A methionine flanked by acidic residues marked one edge of the binding site on the target, a DUF3885 domain-containing protein from Listeriaceae. The site consisted mostly of loops, with some helix and strand, and the binder was a nanobody. All structures and binding outcomes described here came from computation, not measurement.

Target sequence: MSKSFETYFSHNFGKLQLEPPLFYHAPVGIRFELGDPAEMDEEIYFKRVNYRAKRLFQEIFEPSDLIYLVVDKDTDSIRRYLKNKNLKYSLSMDSNSRIILKCKIEDLRCIRMLQAILNVDLIRKPRLRGQCWFINTRTNIIFHAYDDRGLDIVGNEASLLRSLYTQYQDWILDYDRAQIDHYFIE

Starting nanobody sequence: QVQLQESGGGLVQPGGSLRLSCAASGSPFFKLTLGWYRQDPGKGRELVALIDSAGDIDYAGSVKGRFTISRDNAKNTVYLEMSSLKPEDTAVYYCNAIRRGGNGGEDQFWGQGTQVTVSS

Computed backbone of the complex, before any changes:
């Protein structure tokens, strides 16, 4: 129910706007680089994109985690990524008319869904155009992959993201590195 | 830097056909948006066709149904197949590439152009 989501989200994230790029709207976050802009071999490029995205997704989510999946207005159908076709969804109460699905990670074909999101600007199929936010209700961490170039992981508390920051230093987007470092280095 | 080299222009009669080619180097081709523009003397460049990195295509209305853009990522080449050519298609045709950066910035690159003349 969208009222239930809005109560959850307001309580844990305040007035945070679910808008790309999520990093600049959140209290704390990390931006990760997926694709190598200098990589000339298309197959090697795809492998790095998929490997990094999958690793980061698996750092955030366990199969039994209860999530909100928020699907933006005008996003492609996510029906093919639902393992359980009887999952119920609600619409957001605001003017954006977003689809809100409360489910477990294991109820979704998450890796296939993630790959489709990453394919939107590539010559690969399938593609899932639009915006999808995966929100872990156990940890209050939001995962947002925007395309093959990168993804944002945000939360309401730096301590929950410190392991990611420490472990994946080489994957942090250089452009925002100084701001990201500020969250985790005193 | 992206480098672009056009070929395939020439003189053709009305109703005829030509195939333009543009070879690209200096950046990962599969990430580029590629296009063709044309220019009459004394006027600005006019979009003819675009093909993005996902293979999605956009045509100018004046050439839709007569021209076909395609790309071959294995050969680092974009093509423009022109058919049912008309005298008003006479122009210098330029290859264009757009490289989008991770921060949303875009760089544009241009070839030197190839002349297409449609005349009896």
């Amino acid at each position: 129910m969208s009222k239930s989501f809005e109560t959850y989200f307001s309580h844990n994230f305040g007035k945070l706007q679910l808008e790309p790029p999520l990093f600049y709207h959140a209290p704390v976050g990390i931006r990760f680089e997926l694709g190598d802009p200098a990589e000339m071999d298309e197959e090697i490029y795809f492998k790095r994109v998929n490997y990094r995205a999958k690793r980061l997704f698996q750092e955030i989510f366990e199969p039994s985690d209860l999530i909100y999946l928020v699907v933006d207005k005008d996003t492609d159908s996510i029906r093919r990524y639902l393992k359980n076709k009887n999952l119920k969804y609600s619409l957001s109460m605001d003017s954006n008319s977003r689809i809100i699905l409360k489910c477990k990670i294991e109820d979704l074909r998450c890796i296939r869904m993630l790959q489709a999101i990453l394919n939107v600007d590539l010559i690969r199929k399938p593609r899932l155009r639009g915006q999808c936010w995966f929100i872990n209700t156990r940890t209050n961490i939001i995962f947002h992959a925007y395309d093959d170039r990168g993804l944002d992981i945000v939360g309401n508390e730096a301590s929950l993201l410190r392991s990611l920051y420490t472990q994946y230093q080489d994957w942090i987007l250089d452009y925002d590195r100084a701001q990201i470092d500020h969250y985790f280095i005193e | 830097q992206v480098q672009l080299q056009e070929s395939g222009g020439g003189l053709v009669q009305p109703g005829g056909s030509l195939r333009l080619s543009c070879a690209a180097s200096g950046s990962p081709f599969f990430k580029l948006t590629l296009g063709w523009y044309r220019q009459d003397p004394g006027k600005g460049r006019e979009l003819v066709a675009l093909i993005d990195s996902a293979g999605d295509i956009d045509y100018a209305g004046s050439v839709k149904g007569r021209f076909t853009i395609s790309r071959d990522n294995a050969k680092n080449t974009v093509y423009l197949e022109m058919s049912s050519l008309k005298p008003e298609d006479t122009a210098v045709y330029y290859c264009n590439a757009i490289r989008r950066g991770g921060n949303g910035g875009e760089d544009q690159f241009w070839g030197q152009g190839t002349q297409v003349t449609v005349s009896s």

Residues were numbered sequentially along each chain, without an antibody scheme. In the starting model, CDR1 lay against target E39, M40, E42 and Y45, and its K31 paired with target D148. CDR2 engaged target D121, R127 and R129, while CDR3 reached target D121, D147, R149 and Y175. Each mutant was built from and compared with the reference, the best design up to that point. All substitutions were in the binder.

Next to the reference, S53D+A54I+G55K was predicted to bind far worse. Binder S53 and A54 had hydrogen-bonded to target D121 and R127, respectively, and G55 had grazed target I123. The mutant could not be placed reliably. An aspartate near target D121 may have been repelled, or the larger side chains may have crowded CDR2.

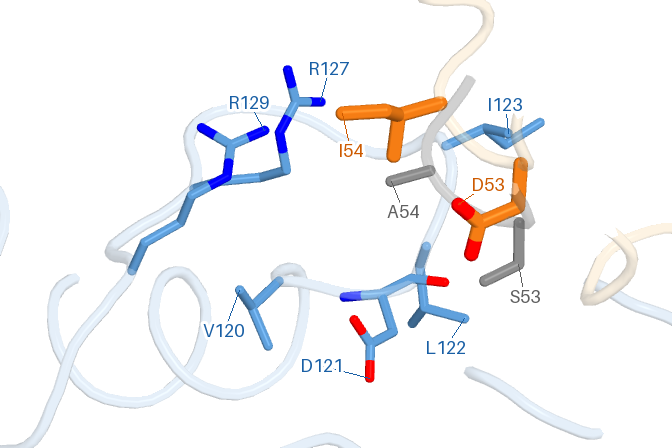
Binder A54I and S53D near target D121, L122 and R127, with old side chains gray, new ones orange and target residues blue. In every panel, a dashed line is a polar contact in that particular model; some don't hold up in repeat predictions, and the text doesn't count them.

When P28L+G55A+D56Q was assessed, its predicted binding was worse. Binder L28 extended the proline's contacts from target E39 and M40 to D41 and Y45, and binder A55 rested against target I123. Neutral Q56, however, gave up the salt bridge to target R129. That loss or the removal of the rigid proline may have outweighed the added packing.

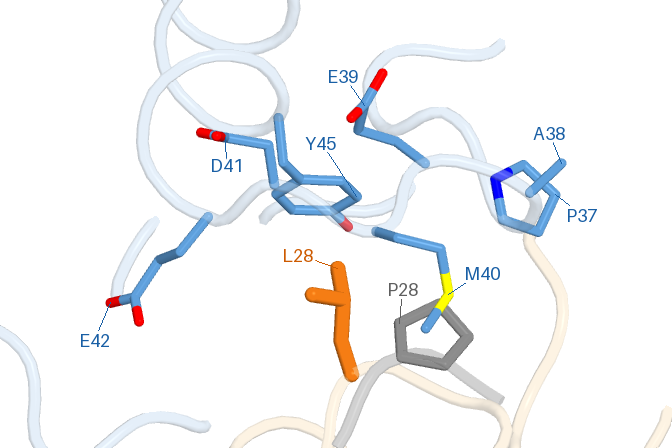
Binder P28L beside target E39, M40, D41 and Y45.

The substitutions P28I+F30K+A54H were computed to be strongly destabilizing for binding. They replaced the binder proline at target M40, the ring against target E42 and Y45, and the small alanine at target D121. No dependable model of the complex emerged, so the cause remained unresolved.

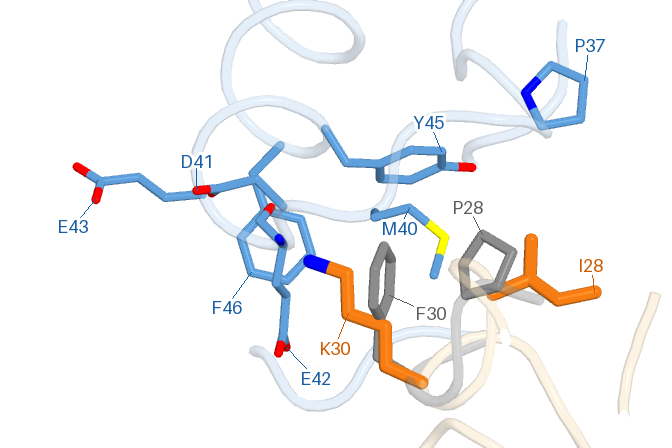
Binder P28I and F30K, laid onto the earlier design's pose, near target M40, E42 and Y45.

K31L+S53T+G101Y raised predicted binding. Binder L31 traded the lysine's salt bridge with target D148 for contact with target P37, while staying against Y45. Binder T53 kept the hydrogen bond to the target D121 backbone. Binder Y101 and R99 also reached target P37, and binder R100 exchanged its like-charge approach to target R149 for a backbone hydrogen bond. Covering the nonpolar proline and easing repulsion plausibly helped, although no substitution could be credited alone. This mutant became the reference.

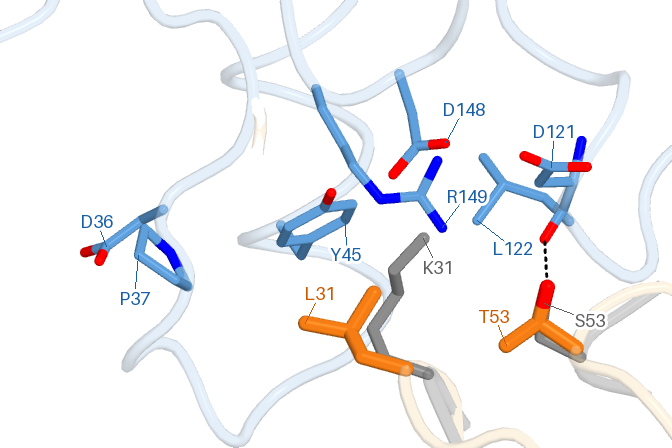
Binder K31L and S53T with target P37, Y45, D121 and D148.

With G102A, the modelled hold on the target became tighter. The binder glycine had only skimmed target R31, R149 and L173, whereas the alanine settled against R149 and L173. Its methyl group probably filled a small gap and may also have stiffened CDR3. The substitution was carried forward.

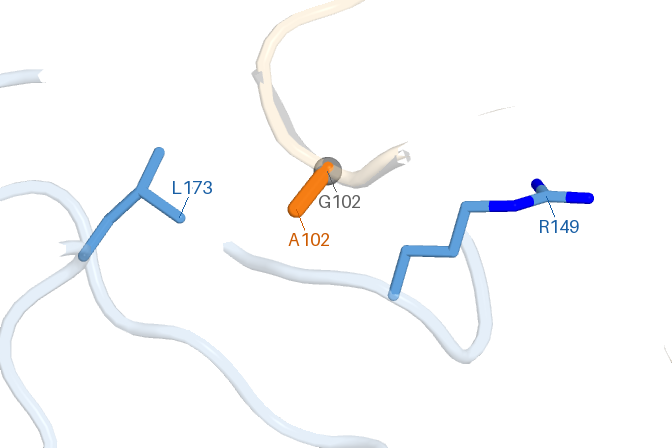
Binder G102A beside target R149 and L173.

The binder bearing Y101N was expected to adhere far less well than the reference. The tyrosine had by then made only marginal contact with target R149, and the asparagine gained a backbone hydrogen bond there. However, binder R99 lost its contacts with target P37, and binder R100, despite pairing with target D121, again brought its charge near R149. The tyrosine therefore seemed to matter mainly by supporting the arrangement of CDR3.

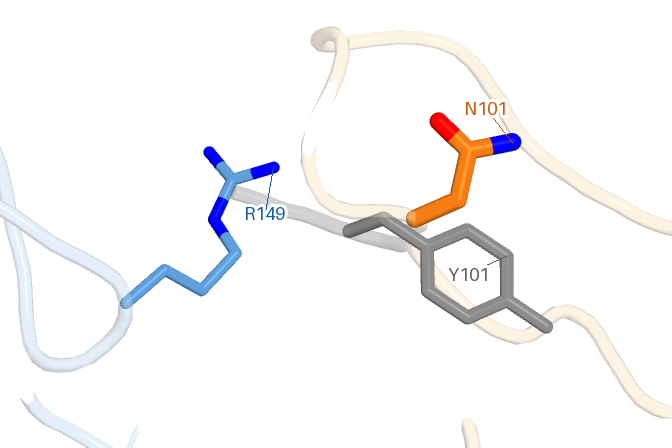
Binder Y101N next to target R149.

Relative to the reference, L31R+T53I+G55D bound far worse in the prediction. It put a charge where the binder leucine had met target Y45, removed the hydroxyl near target D121 and added an acid near target I123. Any of these could have been disruptive, but the modelled complex was too uncertain to show which.

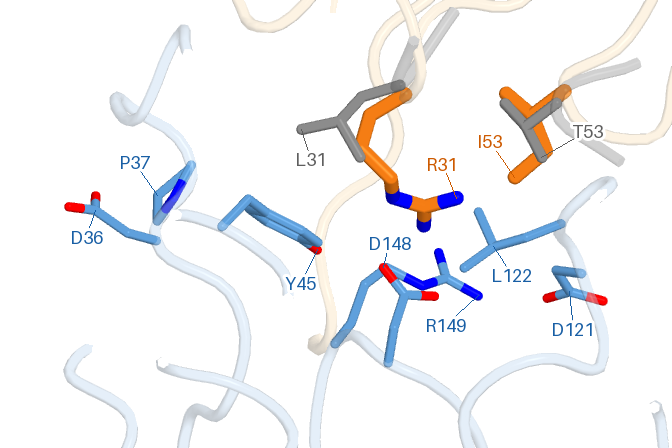
Binder L31R and T53I near target P37, Y45 and D121.

Computed binding of S27L+F30G+L31F was judged far worse. Binder S27 had been peripheral to target M40, while F30 had covered target D41, E42 and Y45, and binder L31 had also met Y45. The mutant had no well-defined position on the target. Losing the ring at binder position 30 was a plausible cause, and a new ring at 31 did not rescue the design.

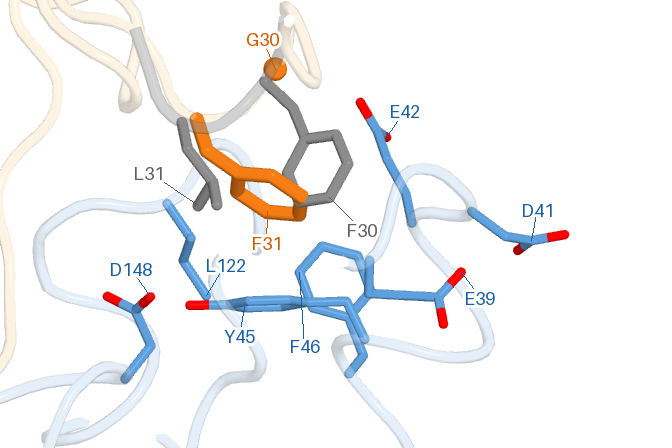
Binder L31F and F30G near target D41, E42 and Y45.

S27A+T53I+R100F was predicted to destabilize the complex severely. Binder A27 remained peripheral, and F100 leaned on target R149 without the former backbone hydrogen bond. Binder I53 contacted target D121 and L122 but lost the threonine's hydrogen bond, and neighboring A54 let go of target D121 and R127. This suggested that CDR2 relied on a small hydroxyl side chain at position 53.

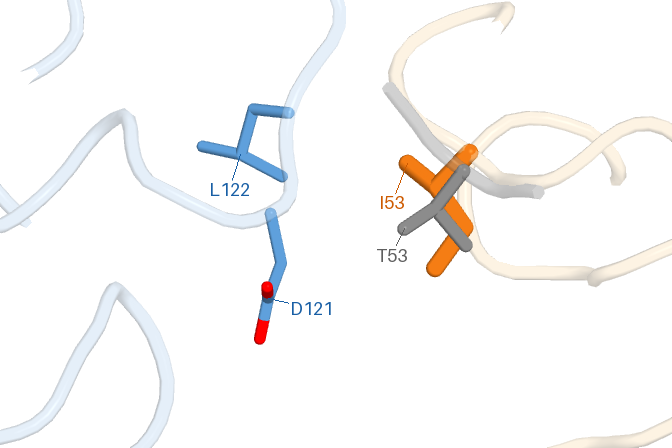
Binder T53I beside target D121 and L122.

Y101E+A102W+N103F lowered predicted binding. Binder W102 spread over target E33, G35, P37 and R149 but left L173, while F103 stayed against target Y175. Binder E101 made a backbone hydrogen bond to target R149. As with Y101N, binder R99 released target P37 and R100 moved its charge near R149. New salt bridges from R100 to target D121 and D148 apparently did not compensate.

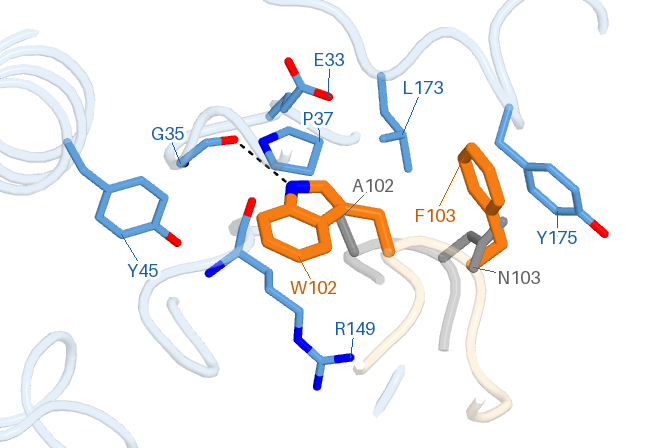
Binder A102W and N103F with target G35, P37, R149 and Y175.

Under P28Q+F30L+T53S, the computed grip was much looser. Binder Q28 hydrogen-bonded to the target M40 backbone but lost the proline's packing along A38 to M40. Binder L30 reached target E42 and F46 while leaving D41 and Y45, and binder A102 lost target L173. Binder S53 kept its bond to target D121 and added one to I123, so the CDR1 substitutions were the likelier cause.

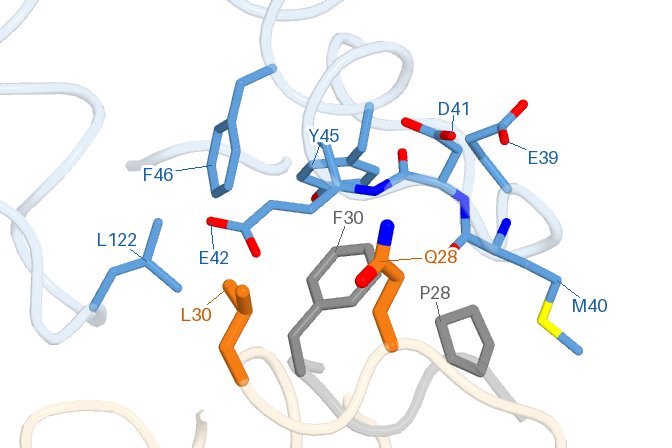
Binder P28Q and F30L near target M40, E42, Y45 and F46.

The N103S binder was predicted to stick about as well as the reference. Serine lay against target Y175 as asparagine had, suggesting that this contact needed little bulk. A new backbone hydrogen bond from binder A102 to target R31 brought no clear benefit, and the reference was unchanged.

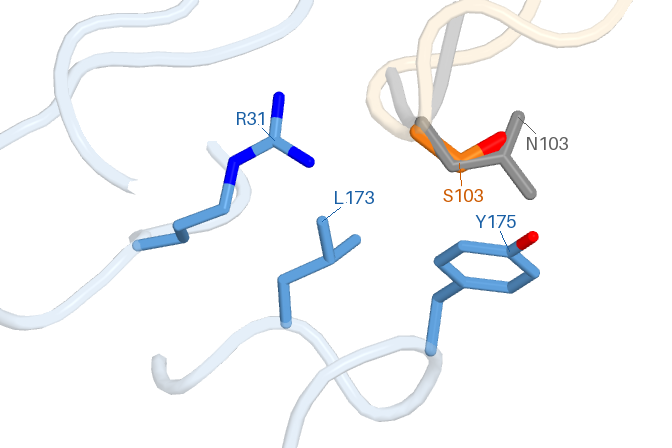
Binder N103S with target R31, L173 and Y175.

Compared with the reference, S27G+P28E+R99M had far worse predicted binding and could not be positioned with any certainty. Binder P28 had lain along target A38 to M40, and R99 had hydrogen-bonded to the target P37 backbone. A glutamate facing this acidic loop may have been repelled, and methionine lacked the arginine's donor groups.

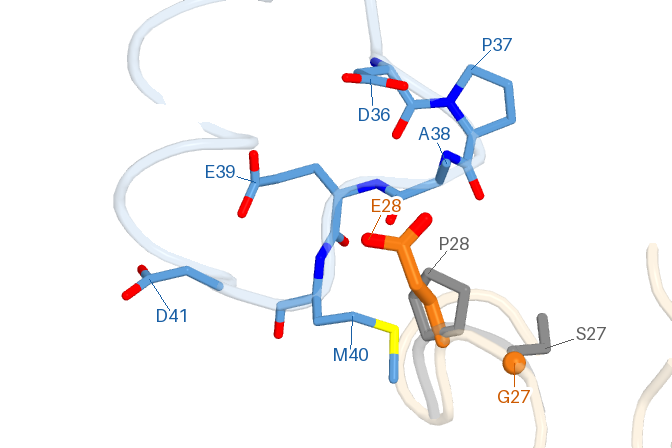
Binder P28E and S27G, laid onto the earlier design's pose, near target residues D36 to D41.

On evaluation, F30Y+L31M+A54K was expected to bind far worse. Binder Y30 kept the phenylalanine's contacts and hydrogen-bonded to the target E39 backbone, and binder M31 met target P37 and Y45. Binder K54 formed a salt bridge with target D121, but the alanine's backbone bond to target R127 disappeared, as did the pairing of binder D56 with target R129. The long lysine may have displaced CDR2, although the contacts did not fully explain so large a drop.

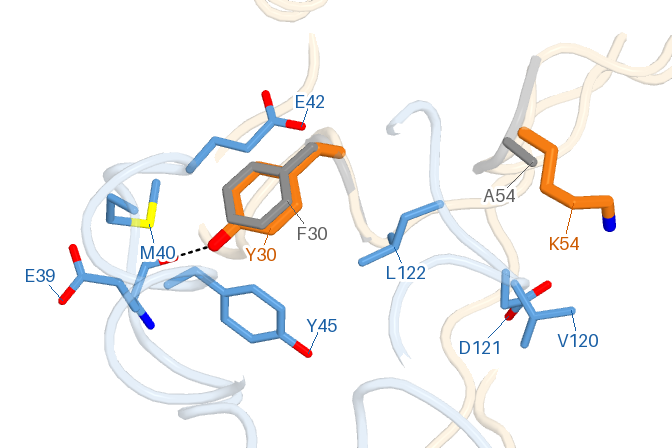
Binder F30Y and A54K with target E39, Y45, D121 and L122.

R99K+R100K+N103S was computed to be stabilizing for binding. Binder K99 preserved the arginine's contacts with target P37, K100 rested against target R149 in place of a backbone hydrogen bond, and S103 stayed at target Y175. Binder P28 and Y101 gained contact with target P37, and binder A102 bonded to target R31. Because N103S alone had been neutral, the gain probably involved one or both lysines, whose slimmer ends may have let the loops sit closer. This mutant became the reference.

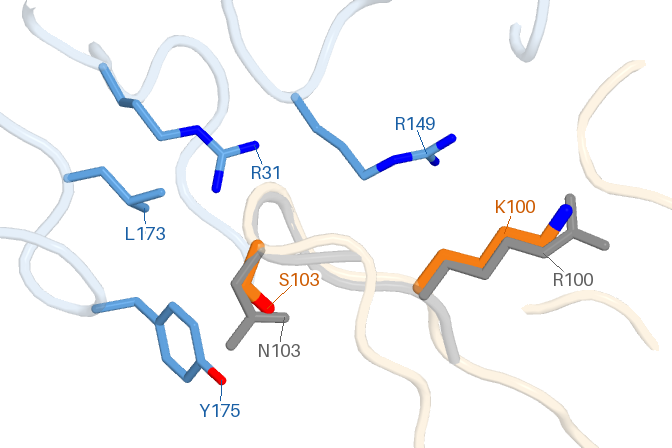
Binder N103S and R100K with target R31, R149 and Y175.

P28N+F30W+K100F sharply lowered predicted binding. Binder N28 replaced the proline's packing along target P37 to M40 with hydrogen bonds to that loop's backbone. Binder W30 added contact with target M40, but F100 largely withdrew from target R149. Binder L31 also lost target P37, and A102 lost a backbone bond to target Y146. The new polar bonds seemed a poor exchange for the close fit.

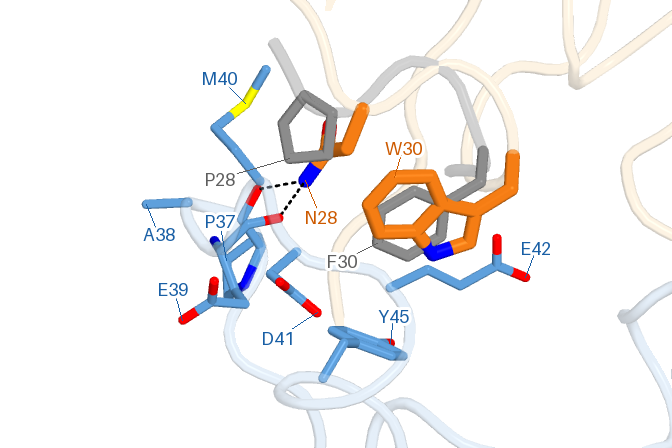
Binder P28N and F30W beside target P37, E39, M40 and Y45.

The best design carried K31L+S53T+R99K+R100K+G101Y+G102A+N103S. It was predicted to bind far better than the starting nanobody, with a confidently modelled interface.

Final nanobody sequence: QVQLQESGGGLVQPGGSLRLSCAASGSPFFLLTLGWYRQDPGKGRELVALIDTAGDIDYAGSVKGRFTISRDNAKNTVYLEMSSLKPEDTAVYYCNAIKKYASGGEDQFWGQGTQVTVSS

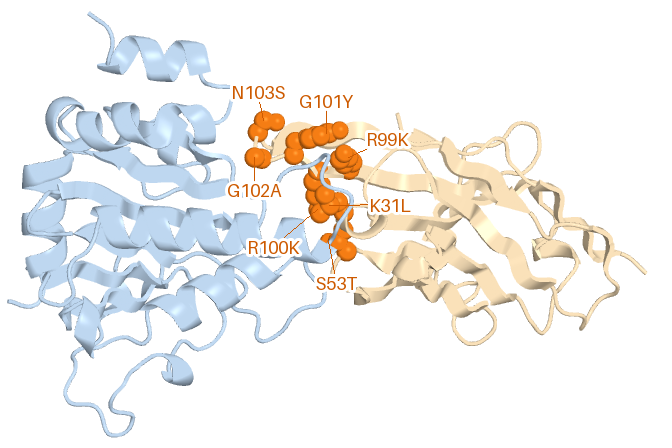
The final complex, with the target pale blue, the binder pale orange and side chains that differ from the start as orange spheres.

Overall, the predictions favored close packing around target P37, M40 and Y45, supplied by proline at binder position 28, phenylalanine at 30 and leucine at 31. At target D121 and R127, they favored a small hydroxyl side chain at binder position 53 and alanine at 54. In CDR3, they favored lysines at 99 and 100 against target P37 and R149, tyrosine at 101, and alanine at 102 against target R149 and L173. Binder position 103 accepted asparagine or serine. Only the preferences at 101 to 103 were tested with single substitutions.

The predictions argued against replacing binder P28, F30 or Y101, adding bulk or charge at 53 to 55, and placing phenylalanine at 100. Extra salt bridges or hydrogen bonds were not favored when they came at the cost of the fit around target P37 or the CDR2 backbone contacts.